Interviewer: How does a small helical binder cover a patch of greasy side chains while satisfying the charged residues around its rim? That is the problem posed by this site on a Stage 0 sporulation protein A homolog from Eubacteriales incertae sedis.

The target sequence is: MNKFIRVVLADDHELIRQGLKRIIELDTDIRVVGEAVNGIEALALVKTLSPDLLIVDMNMPQMTGIQVLEELRKQDKASKVIILTIEDDREFIKKCMFLGADGYILKDSAGTEVVRAIEQVVQGDKYLDQALIGMLLRSESFKHFDKSPFDELTSRELDILYQISKGRTNKEIGEILFLAEKTVKNYLTTIFRKIDVKDRVNAVLFAIENQINNYYDEN

The starting binder, 67 residues long, is: MRRVLTPEERRRARIIERLLERLLQAISEFAERVRRRGAPREERREVRRDVAEFFRLYMRFRREFGL

Predicted structure:
């Protein structure tokens, strides 16, 4: 209740960084305890401050956001990472998702999304900006499949994966489908095994790449 | 995707960007004053939503004009 969430914010544009800091701190229990203008500074601050979460811009001088993520994951740090990205960086978004970033926010929507993203990521959920889902869908070629990778899913499993593809948390899925949060978690274990993915972000990628919206609407 | 701007268009876009930056700075300073005076949480939340909306519009301007 009285413990603040401690965040390091890394972005090389001072006015953008200051604006985000004000938004983050204004009516929340979140505090920006460190600011970095490049990836090298960001890594140093994570080491010295041990924050709950790092928010890092994809494009920074000296060391990019993806390089920061790679380095943190080599160190087996418990730190959570939210990536800020622009629309033109979609090829790197897929790499960051594979490397296990905890959140992804489109920079244009960061002012309205960042507080919610921090709160969800700190609680152990992954966060994917709805605008990023739309961007990724626009970049995918439309394919017709003779045999769907979703055919082995039960109707309930498909419902859950569909909600995953919309960026919902386990709690939100449980509310939508009238299931306990633990029950949703158990379904996800089975779903991830059936579609051969390691976590929910890779499940979102799987669903997008295999055009779940088309499959779901047809079945 | 950035537009290709003529030199005159680029000069005008930079003028507008500087005006927007001054406004974002002023809005951010206002938000900080609201926080520091200990305004009620409901007021602080309303100010955050307003600042976030301006921030969104500013970021879109910068992207559209490649700034």
């Amino acid at each position: 209740m009285n413990k603040f969430i401690r965040v390091v914010l890394a972005d090389d544009h001072e006015l953008i960084r200051q604006g985000l800091k004000r938004i983050i701190e204004l009516d929340t229990d979140i505090r920006v305890v460190g600011e970095a203008v490049n990836g090298i500074e960001a890594l140093a601050l994570v080491k010295t401050l041990s924050p709950d979460l790092l928010i890092v811009d994809m494009n920074m001088p000296q060391m990019t956001g993806i390089q920061v993520l790679e380095e943190l994951r080599k160190q087996d740090k418990a730190s959570k990472v939210i990536i800020l990205t622009i629309e033109d960086d979609r090829e790197f978004i897929k790499k960051c998702m594979f490397l296990g970033a905890d959140g992804y926010i489109l920079k244009d929507s960061a002012g309205t999304e960042v507080v919610r993203a921090i709160e969800q990521v700190v609680q152990g959920d992954k966060y994917l900006d709805q605008a990023l889902i739309g961007m990724l869908l626009r970049s995918e070629s439309f394919k017709h499949f003779d045999k769907s990778p979703f055919d082995e899913l039960t109707s309930r499993e498909l419902d859950i994966l569909y909600q995953i593809s919309k960026g919902r948390t386990n709690k939100e899925i449980g509310e939508i489908l009238f299931l306990a949060e633990k029950t949703v978690k158990n379904y996800l274990t089975t779903i991830f095994r059936k579609i051969d993915v390691k976590d929910r972000v890779n499940a979102v990628l799987f669903a997008i790449e295999n055009q779940i919206n088309n499959y779901y609407d047809e079945n | 995707m950035r537009r290709v701007l003529t030199p005159e268009e680029r000069r005008r876009a930079r003028i507008i960007e500087r005006l927007l930056e001054r406004l974002l700075q002023a809005i951010s300073e206002f938000a900080e004053r609201v926080r520091r005076r200990g305004a009620p949480r409901e007021e602080r939340r309303e100010v955050r939503r307003d600042v976030a909306e301006f921030f969104r519009l500013y970021m879109r301007f910068r992207r559209e004009f490649g700034l």

Designer: Every structure and binding effect here is computed, and none is measured. The binder starts with two helices against the target's hydrophobic L15, I16, I23 and L26, with the target's acidic D27 and D108 on the flanks.

Interviewer: In the first trial, would F30R loosen the binder's grip?

Designer: Yes, the predicted grip loosens greatly. Neither side chain at this helix 1 position steadily touches the target, yet the binder's R44 loses its hydrogen bond to the target's L26 backbone, and other contacts rearrange. The phenylalanine may support the binder's own fold. The start remains the running best.

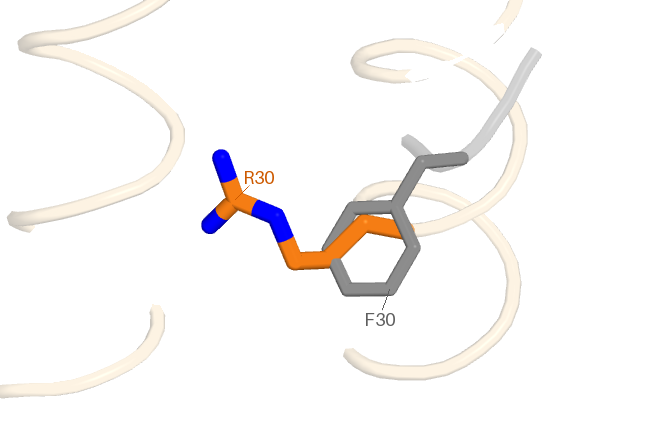
F30R, with no target residue near enough to draw; close-ups show old side chains in gray, new ones in orange and target residues in blue. Throughout, dashed lines are the polar contacts of just the one model drawn; only those that persist from model to model count as bonds in the text.

Interviewer: In what direction, if any, would V47I/A52L/R62Q move binding?

Designer: Sharply downward in the prediction, with no reliable bound arrangement. On binder helix 2, V47 rests against the target's L26, A52 fits against G111 and T112, and R62 grazes H13 and I16. Larger side chains at 47 and 52 could crowd the interface, but no substitution is isolated.

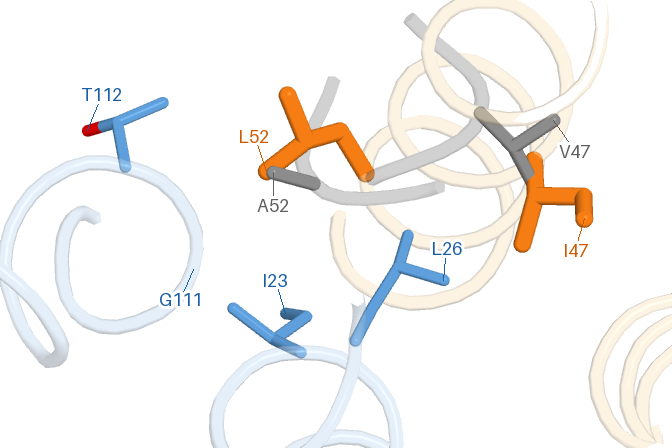
A52L and V47I with target I23, L26, G111 and T112.

Interviewer: Any benefit from V47A/R48A/R62Q?

Designer: None. It is a large predicted liability, again without a dependable placement. The binder's R48 lies across the target's I23 and L26 and forms a salt bridge with D27. Alanine offers neither reach nor charge, though the other substitutions may contribute.

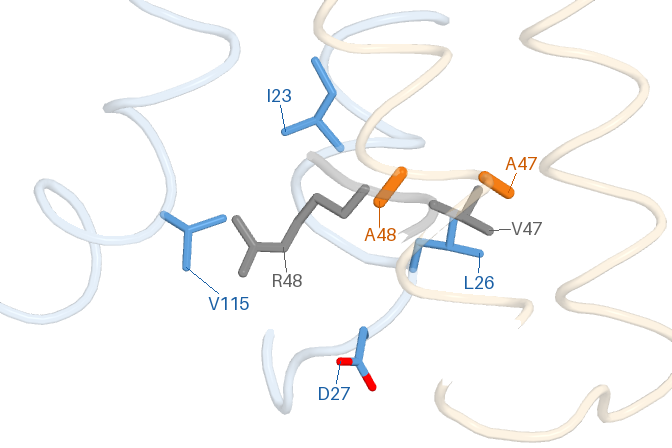
R48A and V47A with target I23, L26, D27 and V115.

Interviewer: Does L20Y give the target a stronger partner?

Designer: No, an equivalent one by prediction. Neither residue at this helix 1 position keeps contact with the target. A hydrogen bond appears between binder R62 and target H13, without evident gain, so we keep the start.

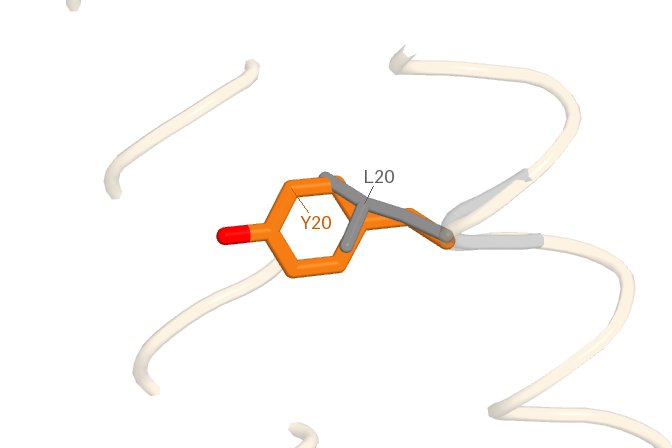
L20Y, with the old binder overlaid on the new pose and no target residue near enough to draw.

Interviewer: Can R35F/R45M/R48K be regarded as beneficial?

Designer: No, it is predicted to be severely detrimental, and no convincing complex emerges. The binder's R35 leans on the target's E25 and L26, while R45 and R48 meet D27. Lysine retains a charge, but stripping the other positive charges from this acidic edge may be costly.

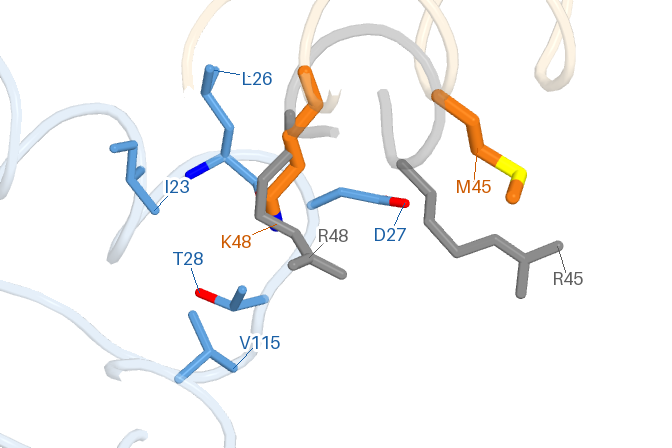
R48K and R45M with target I23, L26, D27, T28 and V115.

Interviewer: Would R56N weaken the hold on the target?

Designer: No, the modelled hold tightens. Arginine at this helix 2 position only brushes the target's D108. Asparagine nestles against D108 and S109 and hydrogen-bonds to T112 and the backbone of A110 and G111. Its short amide, both donor and acceptor, seems well matched to the spot where a target loop enters a helix. Binder R60 also gains a hydrogen bond to the D108 backbone, and R48 reaches target V115. This becomes the running best.

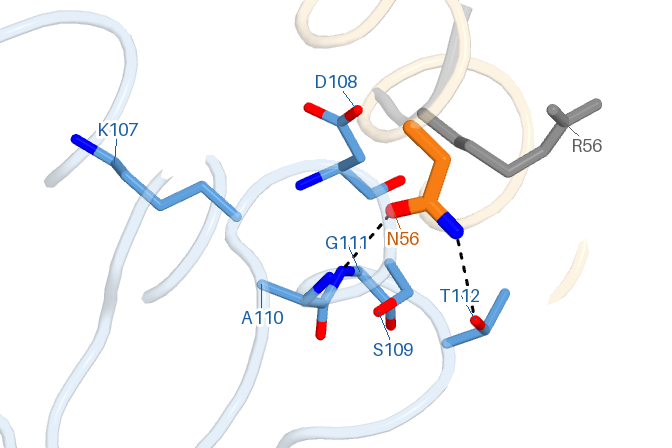
R56N with target K107, D108, S109, A110, G111 and T112.

Interviewer: Which way would R2S move binding?

Designer: Predicted binding stays about level. This position sits in the binder's N-terminal loop and has no lasting target contact either way, so R2 stays.

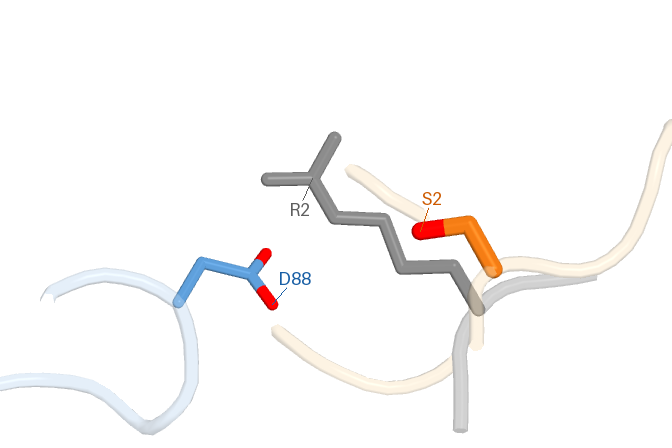
R2S with target D88.

Interviewer: Is there any gain from R44H?

Designer: No, it is a predicted liability. Histidine on helix 2 still touches the target's L26 and D27 but loses arginine's hydrogen bond to the L26 backbone, perhaps for lack of reach. Binder R48 also loses some packing against target D27 and V115. We retain R44.

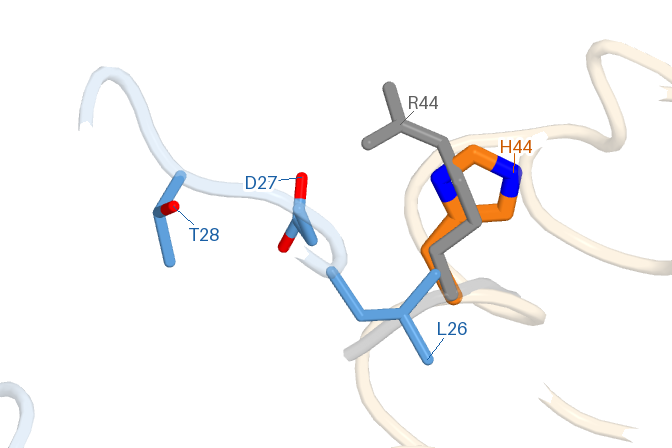
R44H with target L26, D27 and T28.

Interviewer: Does L23I make a stronger partner than the running best?

Designer: No, the computed partner is about equal, and we leave it aside. Neither helix 1 side chain steadily engages the target. Binder R41 and R45 lose packing against target D27, and R41 its salt bridge with D29, suggesting that these particular contacts are expendable.

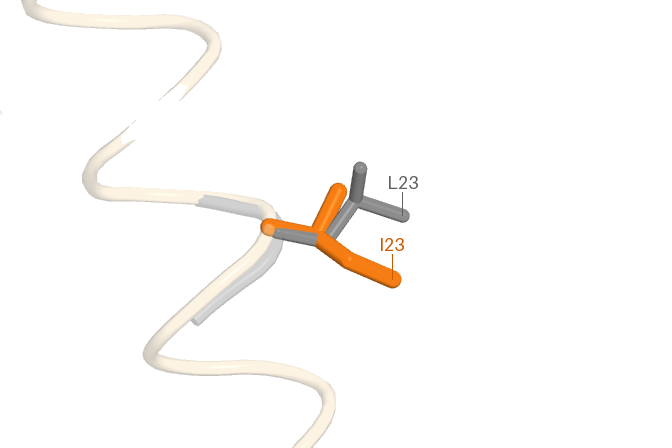
L23I, with no target residue near enough to draw.

Interviewer: Would you count L24F/E32P/R62A as helpful?

Designer: No, it is expected to be very harmful. Binder position 24 shifts from the target's L15 to G19, position 32 gives up its salt bridge with the target's R22, and position 62 loses its faint contact. Binder R44's backbone hydrogen bond goes too. Proline may distort helix 1, although it is not tested alone.

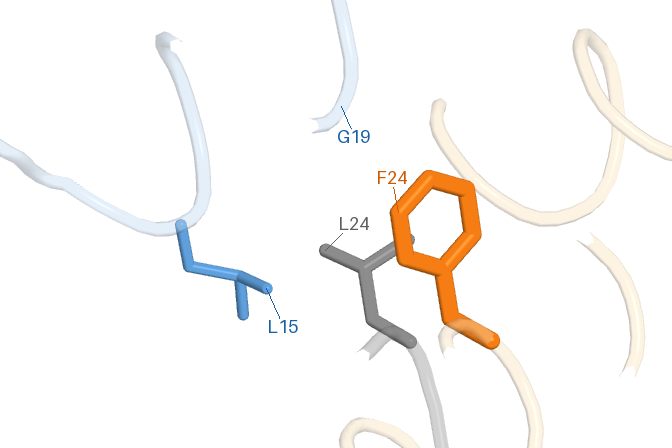
L24F with target L15 and G19.

Interviewer: Would R48S cost the binder grip?

Designer: Yes, its predicted grip loosens. Serine still touches the target's L26 but loses I23, V115 and the D27 salt bridge. Binder R44 pairs with D27 instead, without making up the loss. This lone substitution suggests that arginine's long carbon chain and charged tip suit the boundary between greasy and acidic surface. R48 stays.

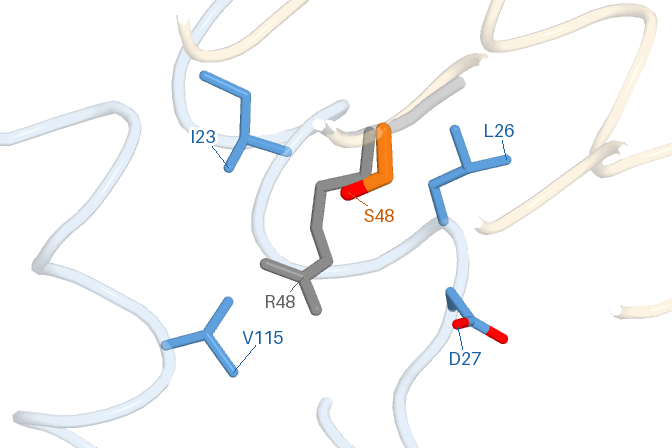
R48S with target I23, L26, D27 and V115.

Interviewer: Where would E21M/L24E/Q25L take binding?

Designer: Downward, according to the prediction. All three helix 1 positions touch the target's L15 before and after, and binder Y58 joins them, so the contacts do not explain the decline. Placing glutamate against a leucine is one possible cost. We do not keep the set.

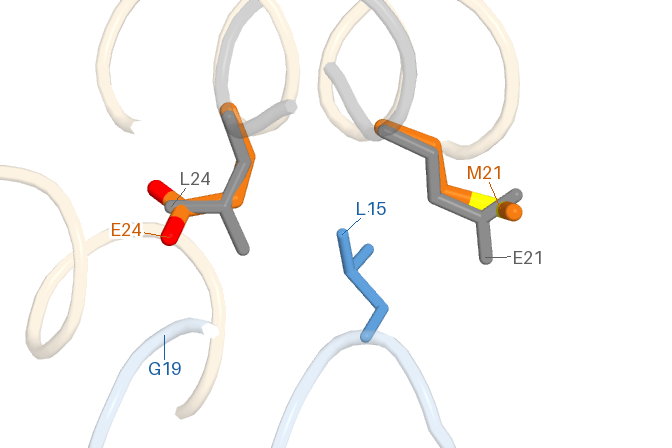
L24E and E21M with target L15 and G19.

Interviewer: Any advantage in E21D/D50E/L57F?

Designer: Yes, a predicted advantage. The shorter D21 still touches the target's L15, while positions 50 and 57 on helix 2 have no steady target contact before or after. Binder R60 even loses its hydrogen bond to the target's D108 backbone, and binder E32 comes near the like-charged target E25. The contacts offer no explanation, and no single substitution can take credit. All three join R56N in the running best.

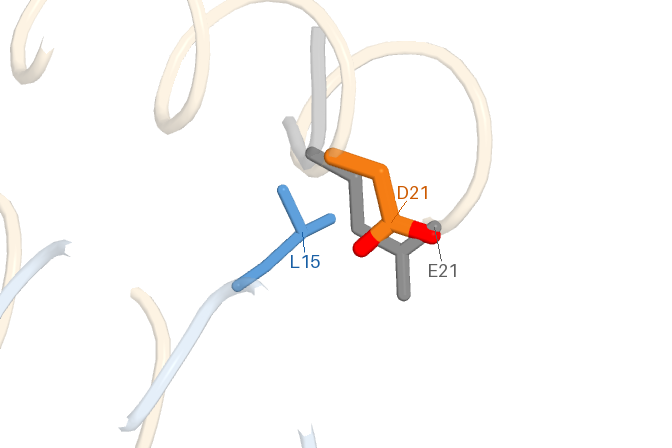
E21D with target L15.

Interviewer: Does L24R/R35A/R45Y offer the target a stronger partner?

Designer: No, a far weaker one in the prediction. R24 still meets the target's L15, but binder D21 and Q25 lose touch with it. A35 loses the target's E25 and only skims L26, while Y45 touches D27 without arginine's salt bridge. Several losses may add up, and we discard the set.

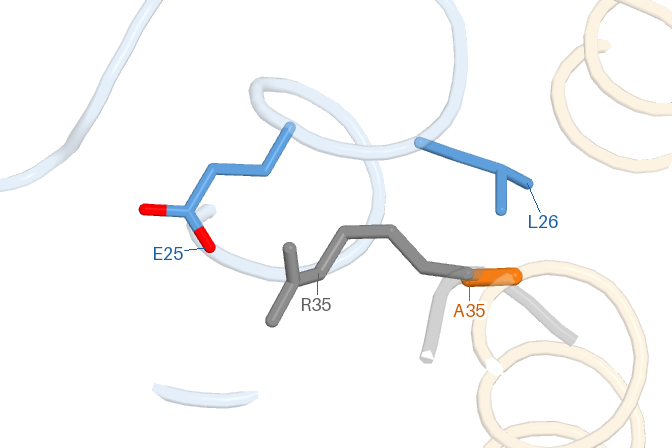
R35A with target E25 and L26.

Interviewer: Can R44F/V47I/R63Y be considered favorable?

Designer: No, it is predicted to be strongly unfavorable. F44 stays beside the target's L26 and D27 but, like histidine, lacks the backbone hydrogen bond. I47 loses L26, and Y63 trades a salt bridge with target D108 for a hydrogen bond to D88. Binder E32 also parts from target R22. The blame cannot be apportioned, and the running best stands.

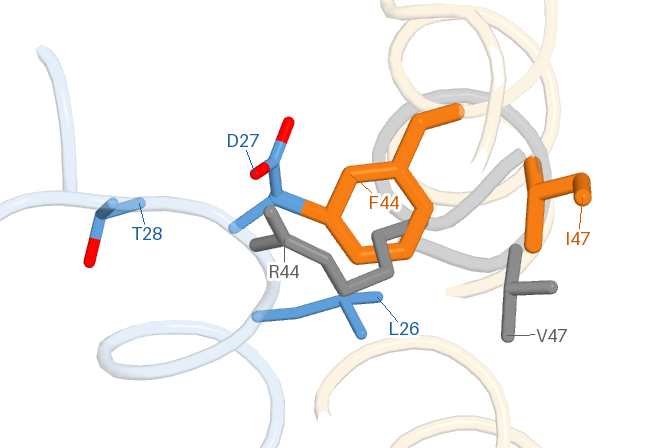
R44F and V47I with target L26, D27 and T28.

Interviewer: Which design comes out best overall?

Designer: The one carrying E21D/D50E/R56N/L57F. It has a confidently modelled interface and is predicted to bind far better than the start.

Its sequence is: MRRVLTPEERRRARIIERLLDRLLQAISEFAERVRRRGAPREERREVRREVAEFFNFYMRFRREFGL

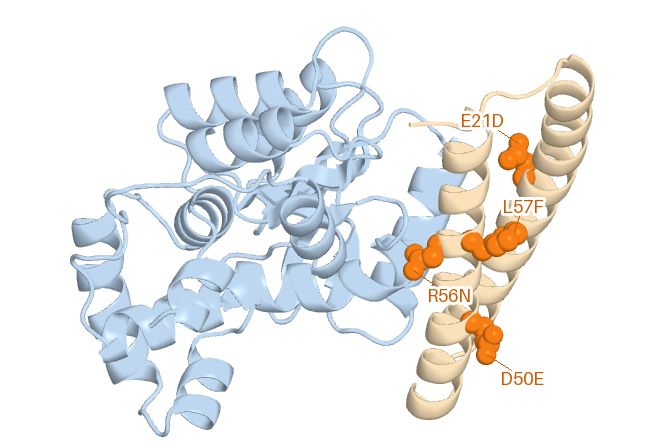
The whole final complex, with the target pale blue, the binder pale orange and side chains that differ from the start as orange spheres.

Interviewer: What does this target want from a binder?

Designer: The predictions favor a hydrophobic center with well-placed polar groups around it. Binder V47, V51, F55, Y58 and M59 cover the target's I16, L20, I23 and L26, with small A52 against G111 and T112, and L24 against L15. These roles come mainly from the modelled structure, since none of those positions is changed alone.

Single substitutions give firmer evidence. The predictions favor asparagine at binder position 56 for the target's D108 to T112 stretch, arginine at 44 for the L26 backbone, and arginine at 48 to span the hydrophobic patch and D27. They also favor keeping F30, although it makes no steady target contact. With less certainty, they argue against proline in helix 1, extra bulk at 47 and 52, and giving up the binder's charged R35, R45 and R63 along the rim.